The target is the sugar phosphatase YidA from Enterobacterales: MRWCRKAADGSTVAQTALSYDDYRFLEKLSREVGSHFHALDRNTLYTANRDISYYTVHESYVATIPLVFCEAENMDPATQFLKVMMIDEPAILDKAIARIPAEVKEKYTVLKSGAVLPRNPR

The starting binder is a nanobody of 125 residues: QVQLQESGGGLVQAGGSLRLSCAASGRTDSIFRVGWFRQAPGKEREFVAAIILGLRTTKYVDSVKGRFTISRDNSKNTVYLEMNSLKPEDTAVYYCGASISVLSSELREDEVDYWGQGTQVTVSS

A model of the two together, with the target as the first chain:
């Protein structure tokens, strides 16, 4: 599940890089709603999850990019994220999405990027 | 650990203005909600205003809406409360509070993880 920032008129600000503040907020939200989380710049897939998700490892493999552990507070503020994602088993992700506050859904668009499948999302 | 330091309180005549500051130090990048509370003598502490840093939204108690403005300066890790058109009923000790949680668009007193020491605001008639 991919995050994009909404424009003021409610449209999606598609393909706009998320700020460091957006990344920090969404990473923290993922922990509070109970989902694994990772983020991607043009070269690297990052996660702050110490219990690394199968879906994160799979994304690194399919995209042929390095997977790097980085605590969210240690992330370079200049990083230009192409994607930030909540990613998990479908039942877990459904519960997590249900817990996302309405105000967050007003400011961010949640996009389904690819299939969200238990073992082999592609 | 986060430490919060309020400043800017004082004595002011009714109709006047003050700006309170809440400077944060320590692990400040773990803070996602910051707000102001106030406690008048003999009363329970009440919510005044909050800013939710990731959402960049602000909330106010009705009695201060249009008179008070909460804002932040990320480069200084400081949250401000600009208080205009002050009234004697605004007299209180003002506390800065901070939370490490993002799950609410409001800031309840029991969700505050770190408190400042308070700063006195006195509005004379």
């Amino acid at each position: 599940m991919r995050w994009c920032r909404k424009a003021a008129d409610g449209s999606t600000v598609a393909q706009t890089a998320l700020s460091y503040d957006d990344y920090r907020f969404l990473e923290k939200l993922s922990r509070e709603v109970g989902s694994h989380f990772h983020a991607l710049d043009r070269n690297t897939l990052y996660t702050a999850n110490r219990d690394i998700s199968y879906y994160t490892v799979h994304e690194s493999y399919v995209a042929t990019i390095p997977l790097v552990f980085c605590e969210a507070e240690n992330m370079d503020p200049a990083t230009q994220f192409l994607k930030v994602m909540m990613i998990d088993e479908p039942a877990i992700l459904d519960k997590a999405i249900a817990r996302i506050p309405a105000e967050v859904k007003e400011k961010y668009t949640v996009l389904k990027s690819g299939a969200v499948l238990p073992r082999n999302p592609r | 650990q986060v430490q919060l330091q309020e400043s800017g309180g004082g004595l002011v005549q009714a109709g006047g203005s003050l700006r309170l500051s809440c400077a944060a130090s320590g692990r400040t990048d773990s803070i996602f909600r910051v707000g102001w509370f106030r406690q008048a003598p003999g009363k329970e502490r009440e919510f005044v205003a909050a800013i939710i840093l990731g959402l960049r939204t602000t909330k106010y108690v009705d009695s201060v809406k249009g008179r008070f403005t909460i804002s932040r300066d990320n480069s200084k890790n400081t949250v401000y409360l600009e208080m205009n058109s002050l009234k004697p009923e605004d007299t209180a000790v003002y506390y800065c509070g901070a939370s490490i949680s993002v799950l609410s668009s409001e800031l309840r007193e029991d969700e505050v993880d770190y408190w400042g020491q308070g700063t006195q605001v006195t509005v004379s008639s």

Residues are numbered sequentially along each chain, without an antibody scheme. The site on the target is mostly helical. Its Phe25, Leu29, Pro101 and Val104 offer nonpolar surface, among acidic Asp21, Asp22, Glu32 and Glu103, basic Arg24, Lys28 and Lys107, and the rings of Tyr20 and Tyr108. All structures here, and the effect of every swap, are computed predictions rather than measurements. Each variant is built on the best design so far, called the parent, and compared with it.

Carrying Phe32Leu in CDR1, the nanobody is predicted to bind more weakly than the parent. Its Phe32 rests against the target's Arg24, Phe25 and Lys28, where a flat ring can meet both another ring and the long carbon stems of basic side chains. Leucine may be too small to span them, though the variant cannot be placed reliably enough to tell.

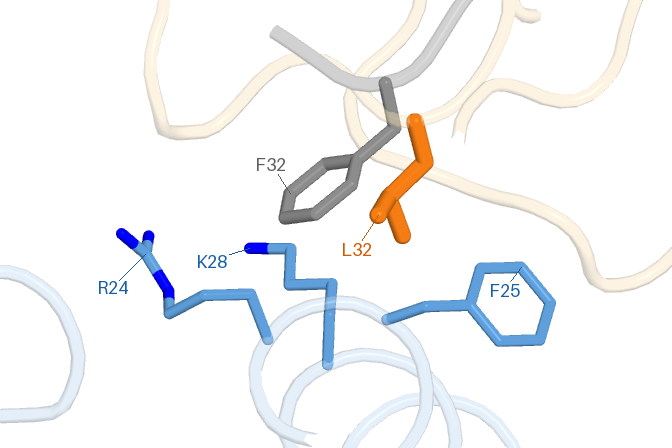
Phe32Leu is shown with the old side chain in gray, the new one in orange, and the target's Arg24, Phe25 and Lys28 in blue. In every panel, a dashed line is a polar contact in that particular model; the discussion ignores those that don't recur across predictions.

Phe32Ile is assessed next, and the modelled binder underperforms the parent, again without a dependable placement. Two aliphatic replacements have now fallen short, suggesting that this position needs the size or shape of the ring as well as its greasiness. The binder keeps Phe32.

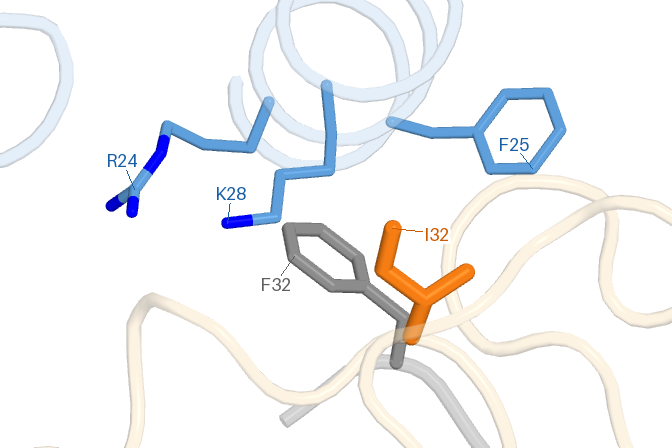
Phe32Ile is shown beside the target's Arg24, Phe25 and Lys28.

Introducing Leu103Pro into CDR3 decreases predicted affinity. The parent's leucine lies against the target's Glu32 and Pro101, and its backbone hydrogen-bonds to that glutamate. Proline has no amide hydrogen to donate and restricts the loop's shape. Either could be responsible, but the variant's position on the target is uncertain.

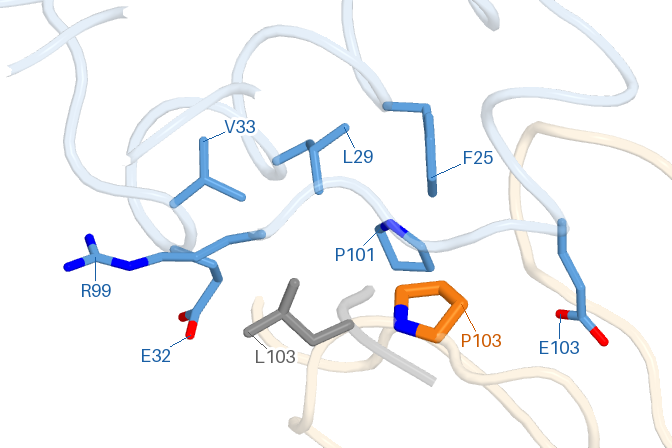
Leu103Pro is shown with target residues including Leu29, Glu32 and Pro101.

With Val102Pro, one residue earlier, the binder is expected to be weaker than the parent. The valine nestles against the target's Phe25, Lys28 and Leu29, and it too bonds to Glu32 through its backbone. No trustworthy complex emerges, but both proline results suggest that this stretch needs its backbone amides available.

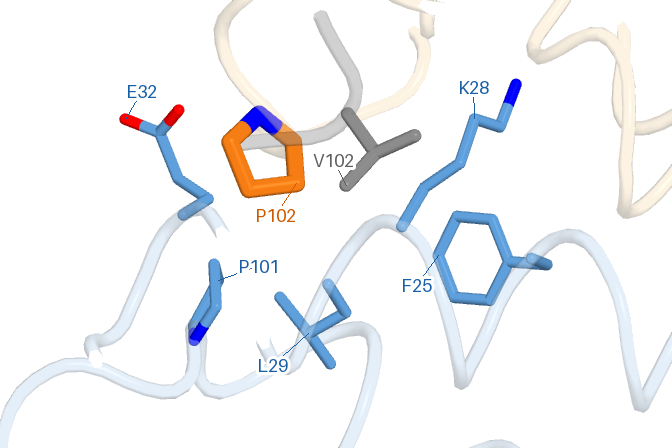
Val102Pro is shown among the target's Phe25, Lys28, Leu29, Glu32 and Pro101.

When Gly54His in CDR2 is assessed, the binder far outperforms the parent in the prediction. Glycine only grazes the target, whereas histidine presses against the target's Asp21, Asp22 and Phe25 and hydrogen-bonds to Asp22 and Tyr108. It probably helps by filling vacant space with a side chain suited to polar neighbours. Elsewhere, the binder's Thr57 meets the target's Glu103 and framework Lys76 forms a salt bridge with the target's Asp21, while the binder's Ser101 loses a hydrogen bond. This variant becomes the parent.

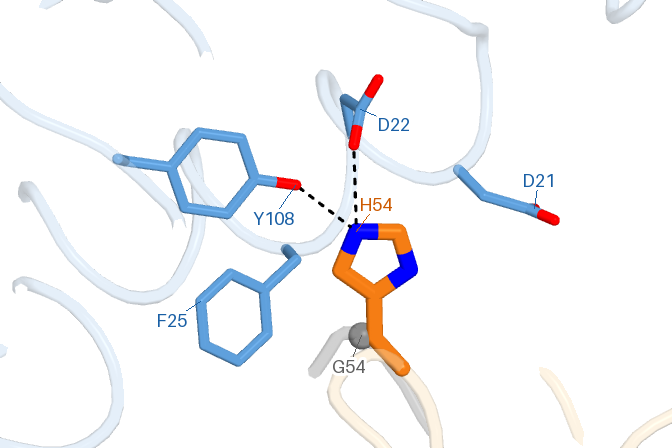
Gly54His is shown with the target's Asp21, Asp22, Phe25 and Tyr108.

Introducing Leu103Arg lowers computed affinity. Arginine might seem a natural partner for the target's Glu32, yet it finds no lasting contact where leucine had both packing and a backbone bond. The binder's neighbouring Val102 also comes away from the target's Phe25 and Lys28, so the long, charged side chain appears to unsettle the loop.

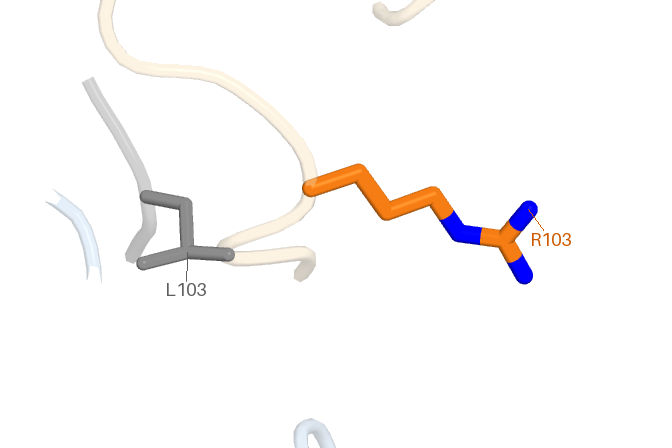
Leu103Arg is shown with the old binder laid onto the new pose and no target residue near enough to draw.

Carrying Ser104Gly in CDR3, the nanobody is predicted to be a stronger binder than the parent. Serine only brushes the target's Glu103, and glycine makes no consistent contact, so the benefit is probably indirect. The binder's Leu103 now reaches the target's Leu29, although its Leu55 leaves the target's Glu103 and Val104. Glycine's backbone freedom may let the adjacent leucine settle better. The swap is carried forward alongside His54.

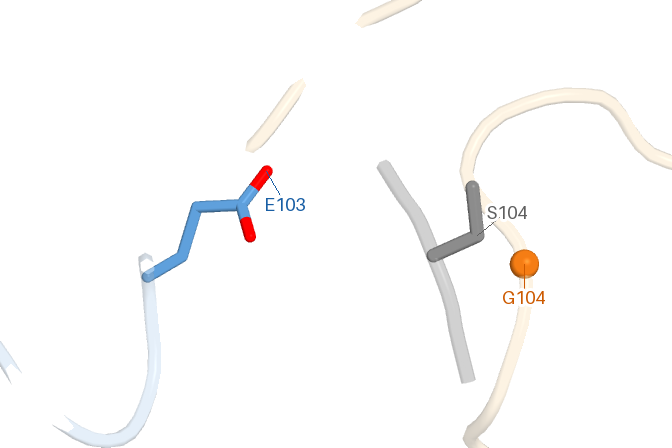
Ser104Gly is shown near the target's Glu103.

The reversal His54Gly is assessed, and the modelled binder falls far below the parent. Glycine makes a backbone hydrogen bond to the target's Lys107, but histidine's packing and its bonds to the target's Asp22 and Tyr108 disappear, as does the salt bridge from the binder's Lys76. New polar contacts elsewhere do not compensate, which reinforces the case for a side chain here.

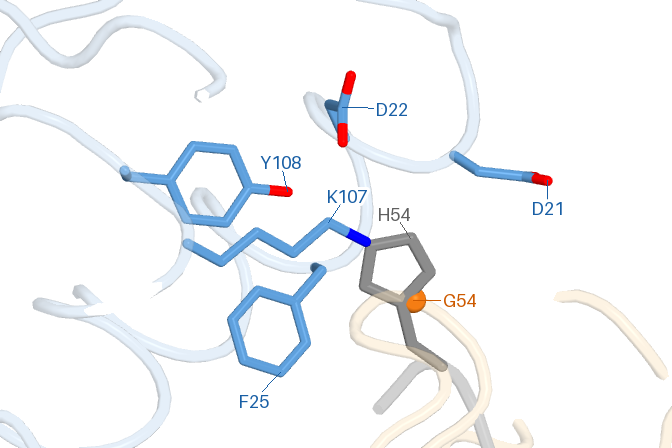
His54Gly is shown with the target's Asp21, Asp22, Phe25, Lys107 and Tyr108.

Introducing Asp29Leu into CDR1 sharply decreases predicted affinity. The aspartate forms a salt bridge and a backbone hydrogen bond with the target's Arg24, and also hydrogen-bonds to its Tyr20. Leucine has a similar branched shape but no charge or polar tip, and it holds on to neither residue. The position seems to depend on that polar chemistry, and Asp29 stays.

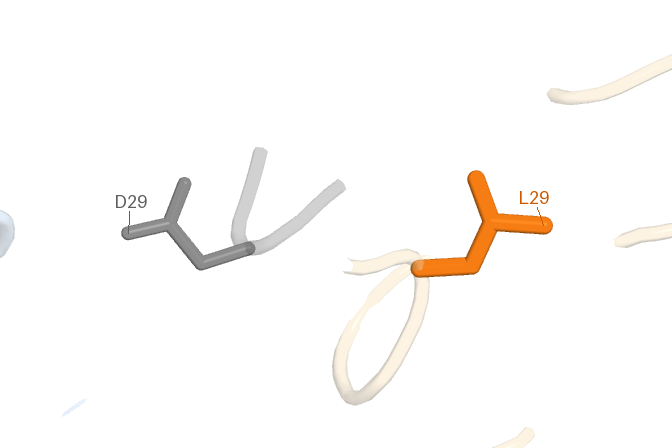
Asp29Leu is shown with the old binder superimposed on the new pose and no target residue within drawing range.

With Ile100Glu in CDR3, the binder is expected to be about as strong as the parent. Isoleucine engages the target's Lys28 through a backbone hydrogen bond, while glutamate merely skims Lys28 and Glu32 on the target and forms no salt bridge. Neither side chain appears to contribute much, and the parent is retained.

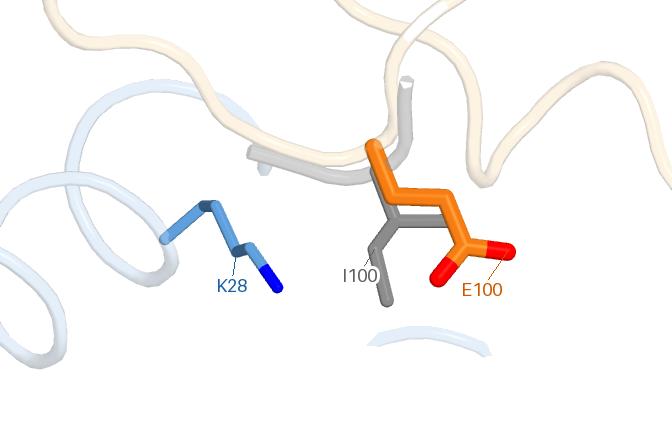
Ile100Glu is shown beside the target's Lys28.

Arg27Tyr in CDR1 is assessed, and the computed binder performs like the parent. Both residues lean on the target's Glu73, and tyrosine adds a hydrogen bond to its backbone. An extra bond need not bring a net gain, perhaps because the same groups could otherwise bond to water. The swap is not kept.

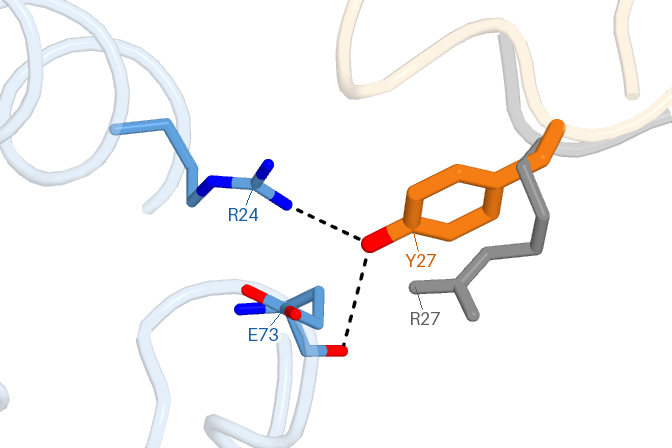
Arg27Tyr is shown with the target's Arg24 and Glu73.

Introducing Val102Lys greatly reduces predicted affinity. In the parent, this valine fits among the target's Phe25, Lys28, Leu29 and Glu32. Lysine would bring a long, positive side chain into a largely nonpolar spot beside another lysine. That mismatch is a plausible cause, although the variant yields no reliable arrangement in which to check it.

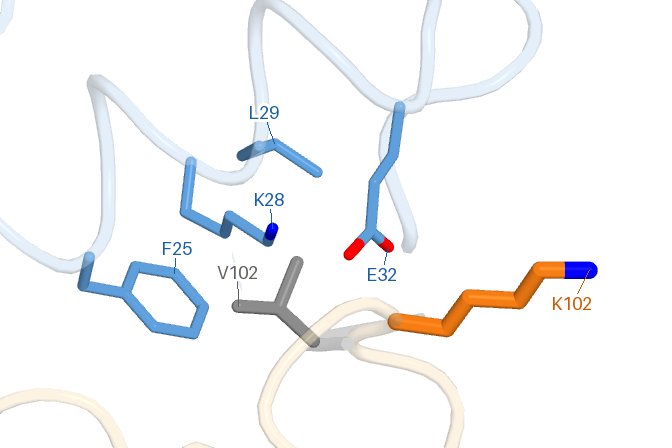
Val102Lys is laid onto the earlier design's pose, with the target's Phe25, Lys28, Leu29 and Glu32.

Carrying His54Gln, the nanobody is predicted to bind more strongly than the parent. Glutamine preserves the hydrogen bonds to the target's Asp22 and Tyr108, still lies against its Asp21 and Phe25, and adds a backbone bond to its Lys107. A slimmer, more flexible amide may satisfy the same partners with a better fit. In CDR1, Asp29 now rests on the target's Tyr20, and Ser30 hydrogen-bonds to the target's Arg24. This variant becomes the parent.

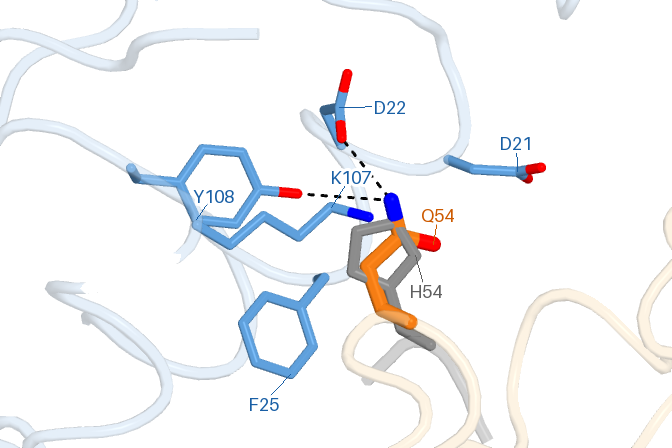
His54Gln is shown among the target's Asp21, Asp22, Phe25, Lys107 and Tyr108.

When Leu55Gln in CDR2 is assessed, the modelled binder underperforms the parent by a wide margin. Leucine touches the target's Phe25, Glu103, Val104 and Lys107. Glutamine gains hydrogen bonds to the target's Lys107 and Tyr108 but gives up Glu103 and Val104, while the binder's Asp29 loses hold of the target's Tyr20. The new bonds apparently cannot replace a good nonpolar fit, so leucine stays.

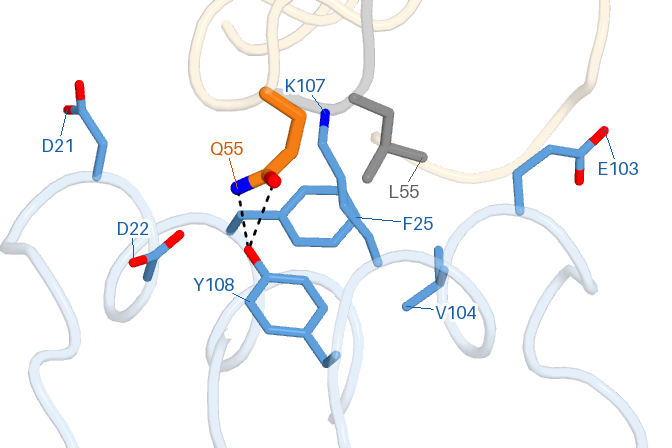
Leu55Gln is shown with target residues including Phe25, Glu103, Val104, Lys107 and Tyr108.

Introducing Leu103Met leaves predicted affinity essentially unchanged. Methionine reproduces leucine's packing against the target's Leu29, Glu32 and Pro101, along with the backbone bond to Glu32. Set beside proline and arginine, it suggests that this position suits a nonpolar side chain on an ordinary backbone. The parent keeps its leucine.

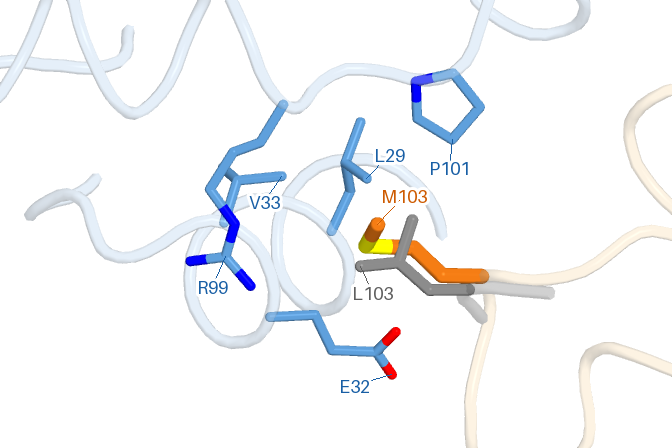
Leu103Met is shown with the target's Leu29, Glu32, Val33, Arg99 and Pro101.

The best design overall differs from the start by Gly54Gln and Ser104Gly. It is predicted to be far better than the starting nanobody, and its interface is modelled with confidence.

Its sequence is: QVQLQESGGGLVQAGGSLRLSCAASGRTDSIFRVGWFRQAPGKEREFVAAIILQLRTTKYVDSVKGRFTISRDNSKNTVYLEMNSLKPEDTAVYYCGASISVLGSELREDEVDYWGQGTQVTVSS

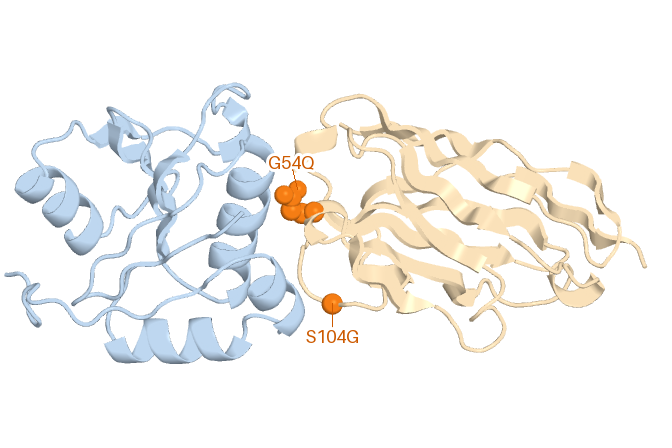
The whole final complex is shown with the target in pale blue, the binder in pale orange, and the side chains that differ from the start as orange spheres.

Against this target, the predictions favor a binder that surrounds the target's Phe25 with nonpolar side chains from all three loops: an aromatic ring at binder position 32, leucine at 55 and a compact valine at 102. Beside them, leucine or methionine at 103 covers the target's Leu29 and Pro101, while the backbone at 102 and 103 bonds to the target's Glu32. Glycine is preferred to serine at binder position 104.

Around that core, the predictions favor polar residues with well-placed partners. Binder position 54 does best with glutamine, followed by histidine, reaching the target's Asp22 and Tyr108, and position 29 suits an aspartate facing the target's Arg24 and Tyr20. Binder positions 27 and 100 tolerate the swaps tried without benefit. The changes to avoid in the binder are proline or a long positive side chain at 102 or 103, a smaller aliphatic residue at 32, glycine at 54, a nonpolar residue at 29, and trading the leucine at 55 for extra hydrogen bonds.